User: What surface does this minibinder cover on its target, a STAS domain-containing protein from Nitrospirota?

Target: MLKITKLEETQSTVVLKLEGKVTDQWAALLEGECRAFLRHGKRLLLDCAAVSFLDARAVEVLRNLPLHEVTLIGAPDFVTELLQTGGRS

Starting binder: MSDEEIDRAPRTSLLAQVINFTLTLEIFMDLAAERFKKELRRRLGSEGARELVAEIDRFVARSIRELRRFKRRMLPRVARAERRARRRGLQ

Here is the predicted structure of the unmutated complex.
Amino acid sequence: MLKITKLEETQSTVVLKLEGKVTDQWAALLEGECRAFLRHGKRLLLDCAAVSFLDARAVEVLRNLPLHEVTLIGAPDFVTELLQTGGRS
Amino acid sequence: MSDEEIDRAPRTSLLAQVINFTLTLEIFMDLAAERFKKELRRRLGSEGARELVAEIDRFVARSIRELRRFKRRMLPRVARAERRARRRGLQ
């Protein structure tokens, strides 16, 4: 189960804390939330310190978020490693 | 280097790391500035804080422009350095 908390919002920035497991419909929910803020001209900071699991769909969602608009902080090593492998075998 | 070419870069590449570095600084500067302006308004009132808030806004705007200039300079340099490193590995 994924919990998304909006910690802070300015005119140009939104900070989202992600907690738990990002899988299946929760990955789609995360993508929808992120893209909605991006459509409103916000930049996103995703606090990933409490993320415990990412499935393949969640990895793809995070990899496809725009680099110029979205940055991740606090990512545990397993998250960083999953994002690094980027579909490579 | 265009935004489309940069967006296709792997998130772990040095190009992506330059982008992440500058974006993170822009975001934290925005957040810190908003918190500082809120505190100034709380202590001095909106009218009392007006000039100080305006100066902070000008400083932040200048700083973001400089960060973006830094990114623009660094991206092609990092791309060239990565190409040179790959050619050394092929030689």

Reply: The binder's second helix lies across target strands bearing E8, T13, R43, L45 and T71, and reaches the target loop containing L67 and H68. A binder loop also meets that end. All structures and binding effects here are inferred by computation, not observed. Each trial mutates the parent, meaning the best binder so far, and is compared with it.

User: What does R35P do?

Reply: Predicted affinity is lower. The second helix loses its salt bridge to target E8, and proline makes no lasting contact. It may also disturb the helix.

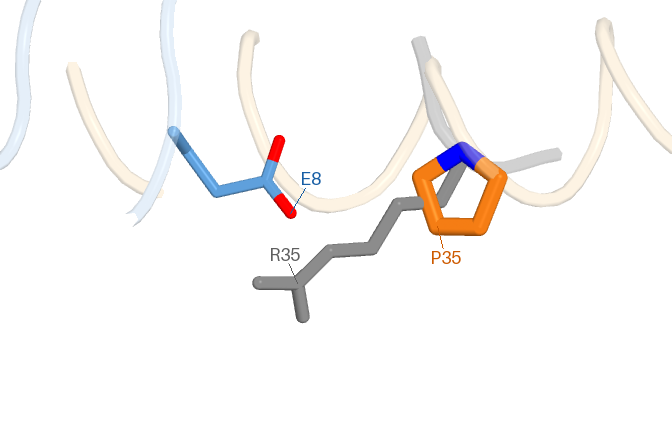
R35P beside target E8, with the old side chain gray, the new one orange and target residues blue. In every panel, a dashed line is a polar contact in that particular model; a bond that most other predictions lack is treated as absent in the text.

User: And I6V/E26W?

Reply: It ranks far lower, with no reliable placement on the target. In the parent, first-helix I6 grazes target L67 and H68, while second-helix E26 pairs with target R43. Either mutation could be responsible.

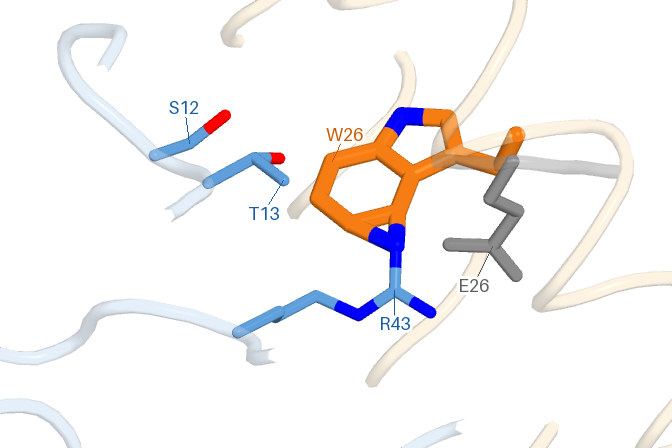
E26W with target S12, T13 and R43.

User: How about T24N/D30L?

Reply: This comes out far behind in the prediction, and the binding mode is uncertain. Both mutations replace hydrogen-bonding residues on the second helix: T24 bonds to target T71, and D30 to target T10, S12 and T13. This trial cannot separate their effects.

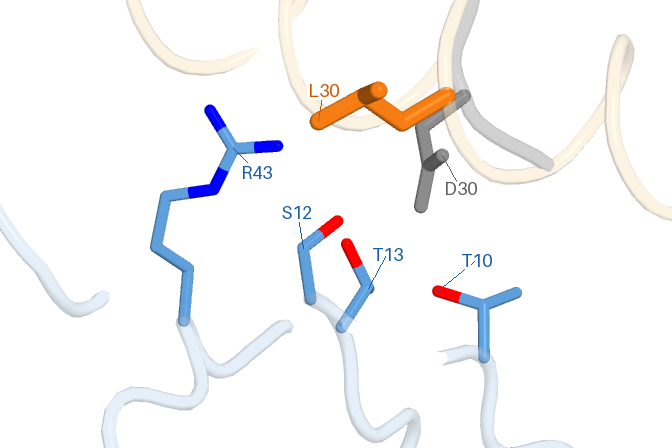
D30L laid onto the parent's pose, with target T10, S12, T13 and R43.

User: What happens with L23E?

Reply: Predicted affinity is far lower, and no convincing complex forms. This second-helix leucine rests against target H68, E69, V70 and T71. Glutamate would probably bury a charge beside the target's acidic E69.

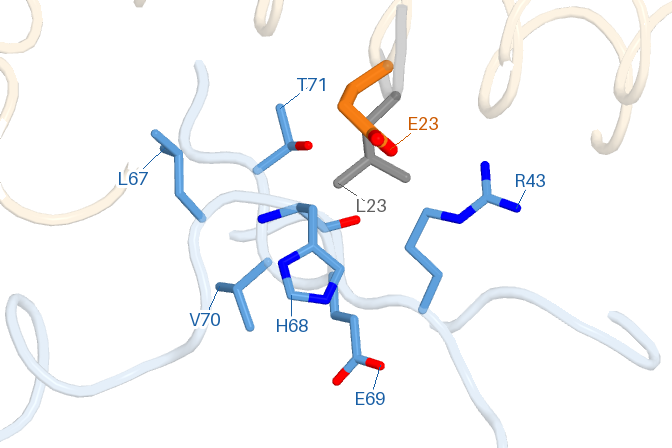
L23E with target R43 and L67 through T71.

User: And I27Y?

Reply: It ranks far lower, without a dependable pose. Isoleucine, a helical turn further along, nestles against target T13, R43 and L45, where tyrosine is probably too bulky.

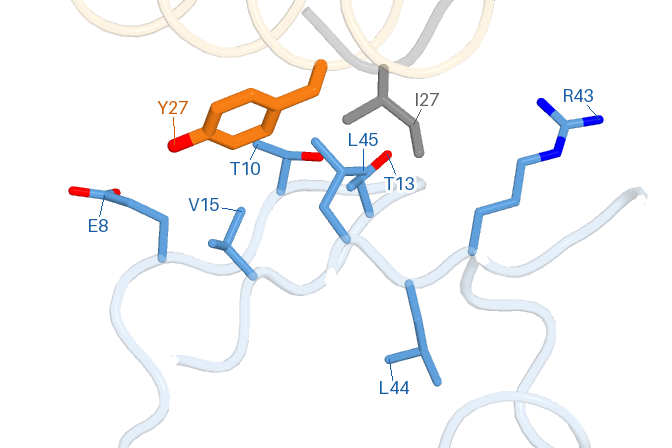
I27Y amid target residues including T13, R43 and L45.

User: What about E26R?

Reply: The ranking is about level. Arginine gives up the salt bridge to target R43 but lies against it despite their like charges. Binder D30 loses hydrogen bonds to target T10 and T13, while binder R68 no longer sits near R43, perhaps easing a repulsion. The bridge appears dispensable, though the parent stays.

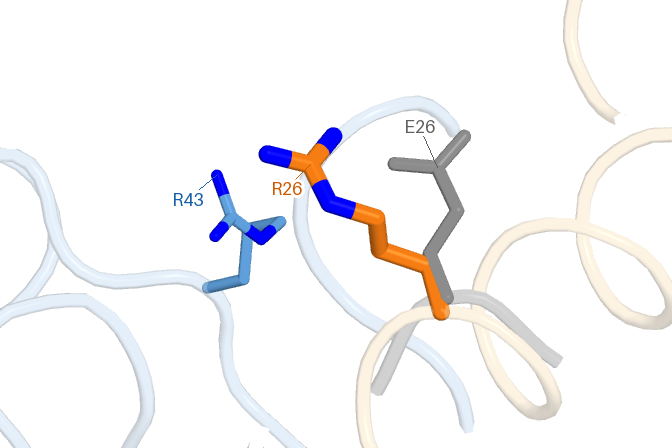
E26R beside target R43.

User: How does A9V/K71N fare?

Reply: It roughly ties in the prediction and is not kept. In the binder loop, valine presses against target L67, which alanine only brushes, and the first helix gains contacts with target P66, L67 and H68. Meanwhile, binder I19 and third-helix position 71 lose target H68. Gains and losses may cancel.

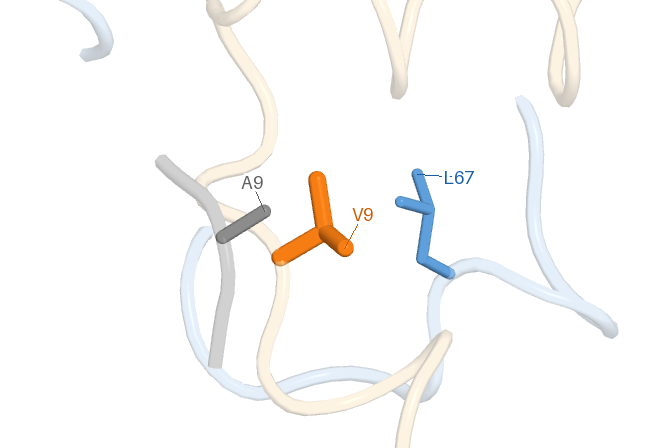
A9V beside target L67.

User: What does D30L do alone?

Reply: Predicted affinity is essentially unchanged, and D30 stays. Leucine trades the hydrogen bonds to target T10, S12 and T13 for packing against T13, which binder L31 stops touching. This suggests that T24N, alone or in combination, causes the large drop of T24N/D30L.

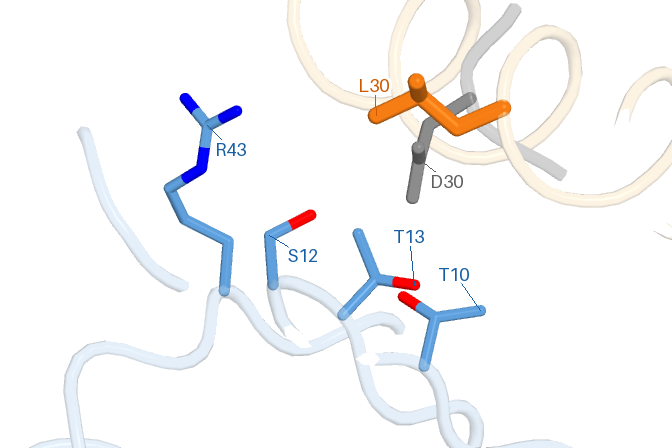
D30L with target T10, S12, T13 and R43.

User: And A9I?

Reply: Predicted affinity is higher, so A9I joins the parent. The larger hydrophobic side chain covers target L67 and may help seat the first helix: binder D3, I6 and D7 now meet target H68, L67 and P66, respectively. Target H68 loses its contact with binder I19 and its hydrogen bond to binder K71. These shifts resemble those of A9V/K71N, so the difference could lie in isoleucine's size or in keeping K71.

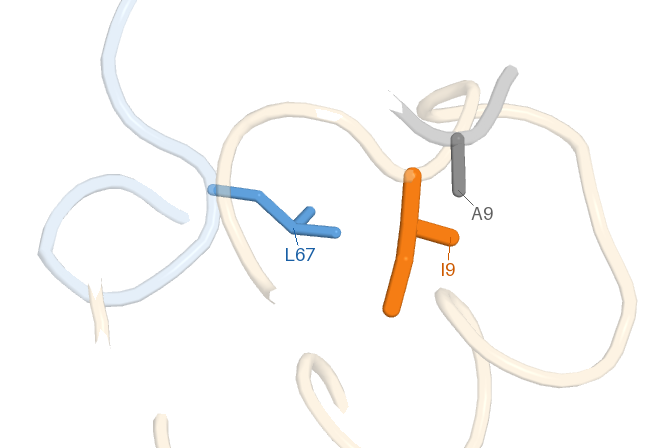
A9I beside target L67.

User: Where does R11G/F28L land?

Reply: It comes out behind in the prediction. Binder loop residue R11 hydrogen-bonds to the backbone of target L62, L65 and V70 and leans on target L67 and L72, and glycine keeps none of this. On the second helix, leucine only skims target L45, where phenylalanine sits snugly. Binder D3 and I6 also lose their contacts with the target loop. Removing arginine seems the likelier cause, but neither mutation is isolated.

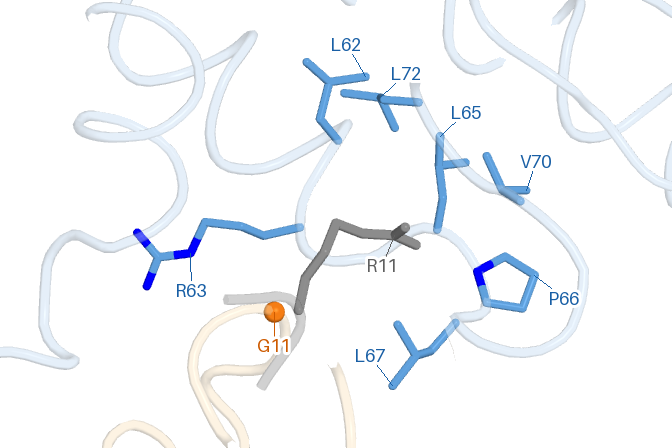
R11G with target residues including L62, L65, L67, V70 and L72.

User: What about D3Y?

Reply: It ranks about even, so the parent stays. Aspartate and tyrosine both touch target H68 from the first helix, and the aromatic ring finds no new partner.

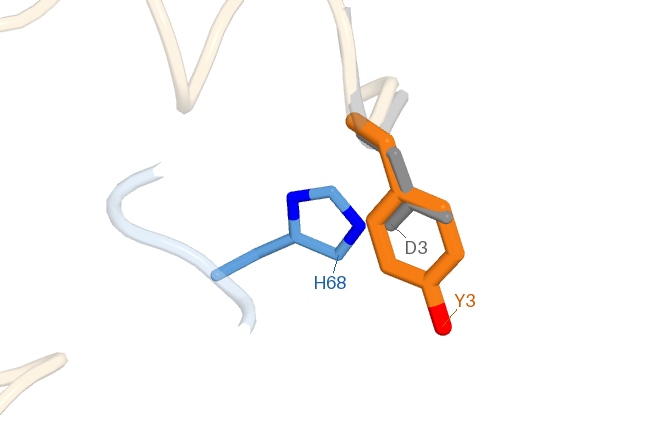
D3Y beside target H68.

User: And I19V?

Reply: This comes out ahead in the prediction and is carried forward. Both side chains reach target L67 from the second helix, so the contacts do not explain the gain. Valine, one carbon smaller, may simply fit more easily.

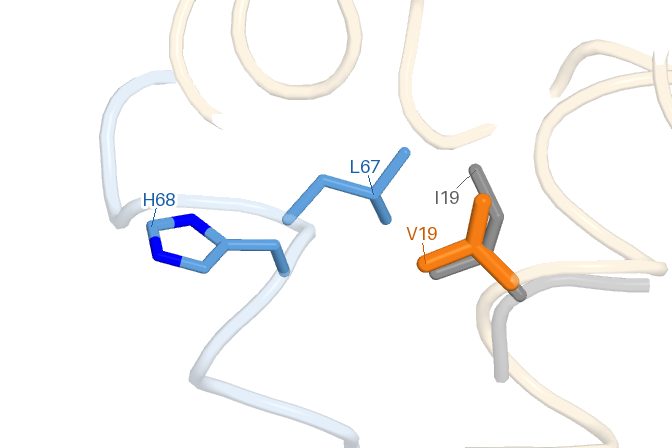
I19V with target L67 and H68.

User: How does L23V compare?

Reply: It ranks lower. Leucine in this parent spans target R43, E69, V70 and T71, whereas valine meets only H68 and E69. Nearby contacts rearrange: binder N20 gains a hydrogen bond to target T71, but binder I9 loses target L67, and binder R11 swaps its backbone bond from target V70 to R63. Valine is probably too short to fill this site.

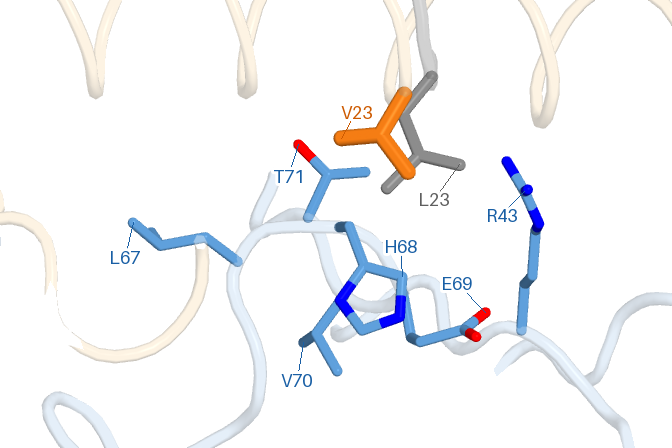
L23V with target R43 and L67 through T71.

User: What does L31V do?

Reply: Predicted affinity is higher, and this becomes the parent. Leucine, further along the second helix, touches target E8, T13 and V15. Valine keeps only E8, while binder I27 gains target L44. The smaller side chain may let the helix settle better against the strands.

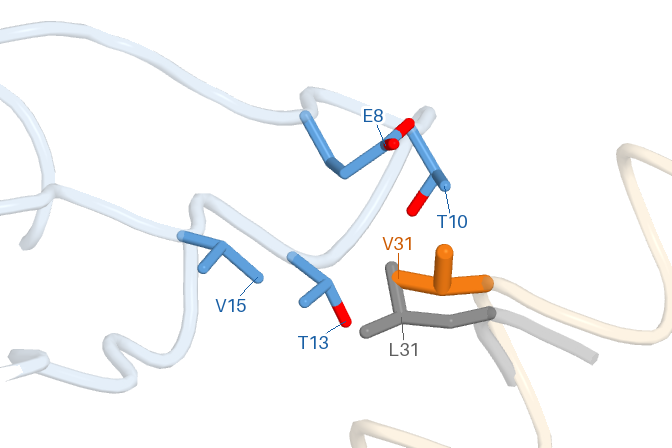
L31V with target E8, T10, T13 and V15.

User: And V31R?

Reply: Arginine comes out behind in the prediction. It keeps valine's contact with target E8, adds a salt bridge to it and reaches target V15, so the contacts alone do not account for the drop. Fitting a long, flexible side chain here may cost more than the bridge returns.

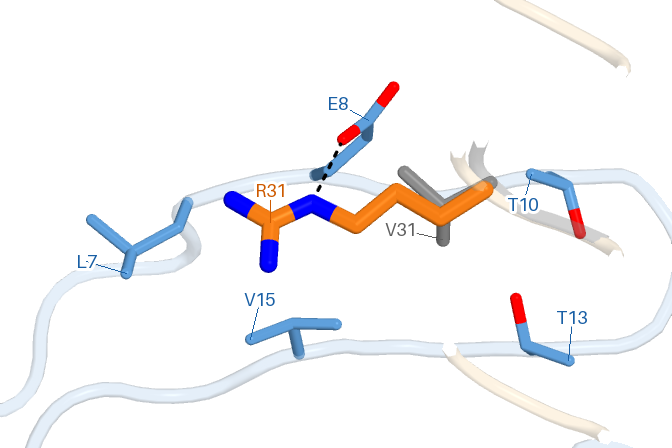
V31R with target L7, E8, T10, T13 and V15.

User: What happens with D7S?

Reply: Predicted affinity is lower. In this parent, first-helix D7 rests on target P66 and H68 and hydrogen-bonds to the backbone of L67 and H68, as well as to the H68 side chain. Serine retains only that last bond, probably because it is shorter and lacks the carboxylate's two oxygens.

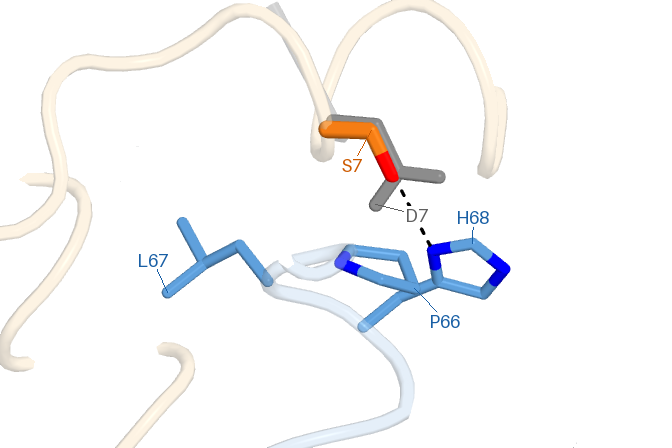
D7S with target P66, L67 and H68.

User: How does T24I/F28R fare?

Reply: The pair ranks higher, and both second-helix mutations are kept. Isoleucine replaces threonine's hydrogen bond to target T71 with packing against T71 and I73, while binder N20 takes up a bond to T71. Arginine only grazes target L45 and I73, giving up phenylalanine's closer fit on L45. The added hydrophobic contact at position 24 is a plausible reason, but neither mutation is tested alone.

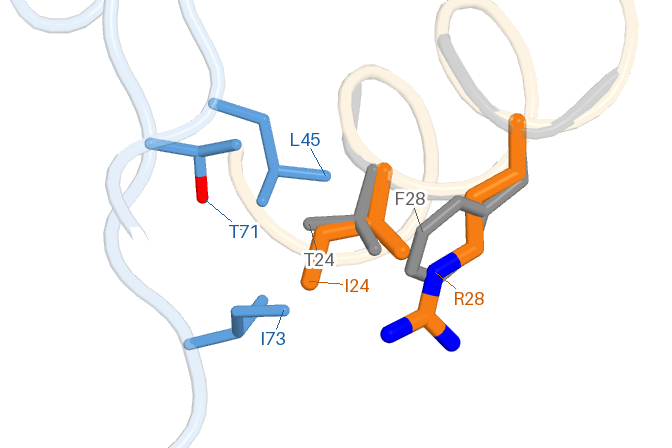
T24I/F28R with target L45, T71 and I73.

User: Which design is best overall?

Reply: The one carrying A9I/I19V/T24I/F28R/L31V. It ranks far higher than the starting binder, and its interface is predicted with confidence.

Final binder: MSDEEIDRIPRTSLLAQVVNFTLILEIRMDVAAERFKKELRRRLGSEGARELVAEIDRFVARSIRELRRFKRRMLPRVARAERRARRRGLQ

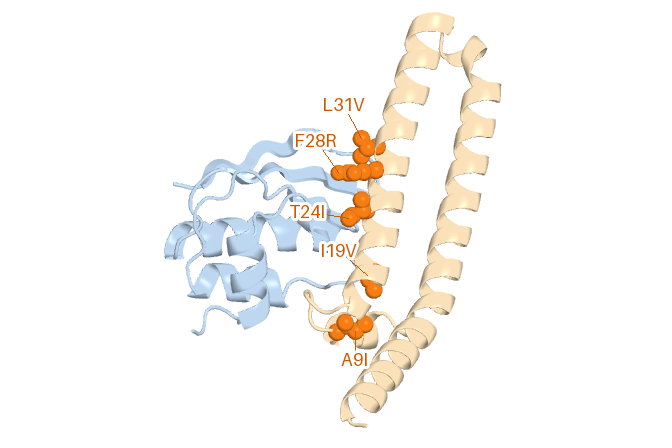
The whole final complex, with the target pale blue, the binder pale orange and side chains that differ from the start as orange spheres.

User: What does this target want from a binder?

Reply: The predictions favor aliphatic side chains of the proper size along the second helix. Binder L23 and I27 form the center, covering target R43, L45 and E69 through T71. Binder I24, introduced together with R28, extends this patch to target I73. On the flanks, valine is preferred to the larger residues tried at binder positions 19 and 31.

Around the target's L67 loop, they favor isoleucine at binder position 9 and side chains that hydrogen-bond to the target backbone, namely D7 and probably R11. At the other end, binder R35 pairs with target E8 and is preferred to proline. Binder positions 3, 26 and 30 each tolerate the single substitution tried.

The predictions argue against an acidic or shortened side chain at binder position 23, a bulky aromatic at 27, arginine at 31 and serine at 7. The pairs I6V/E26W, T24N/D30L and R11G/F28L are also disfavored.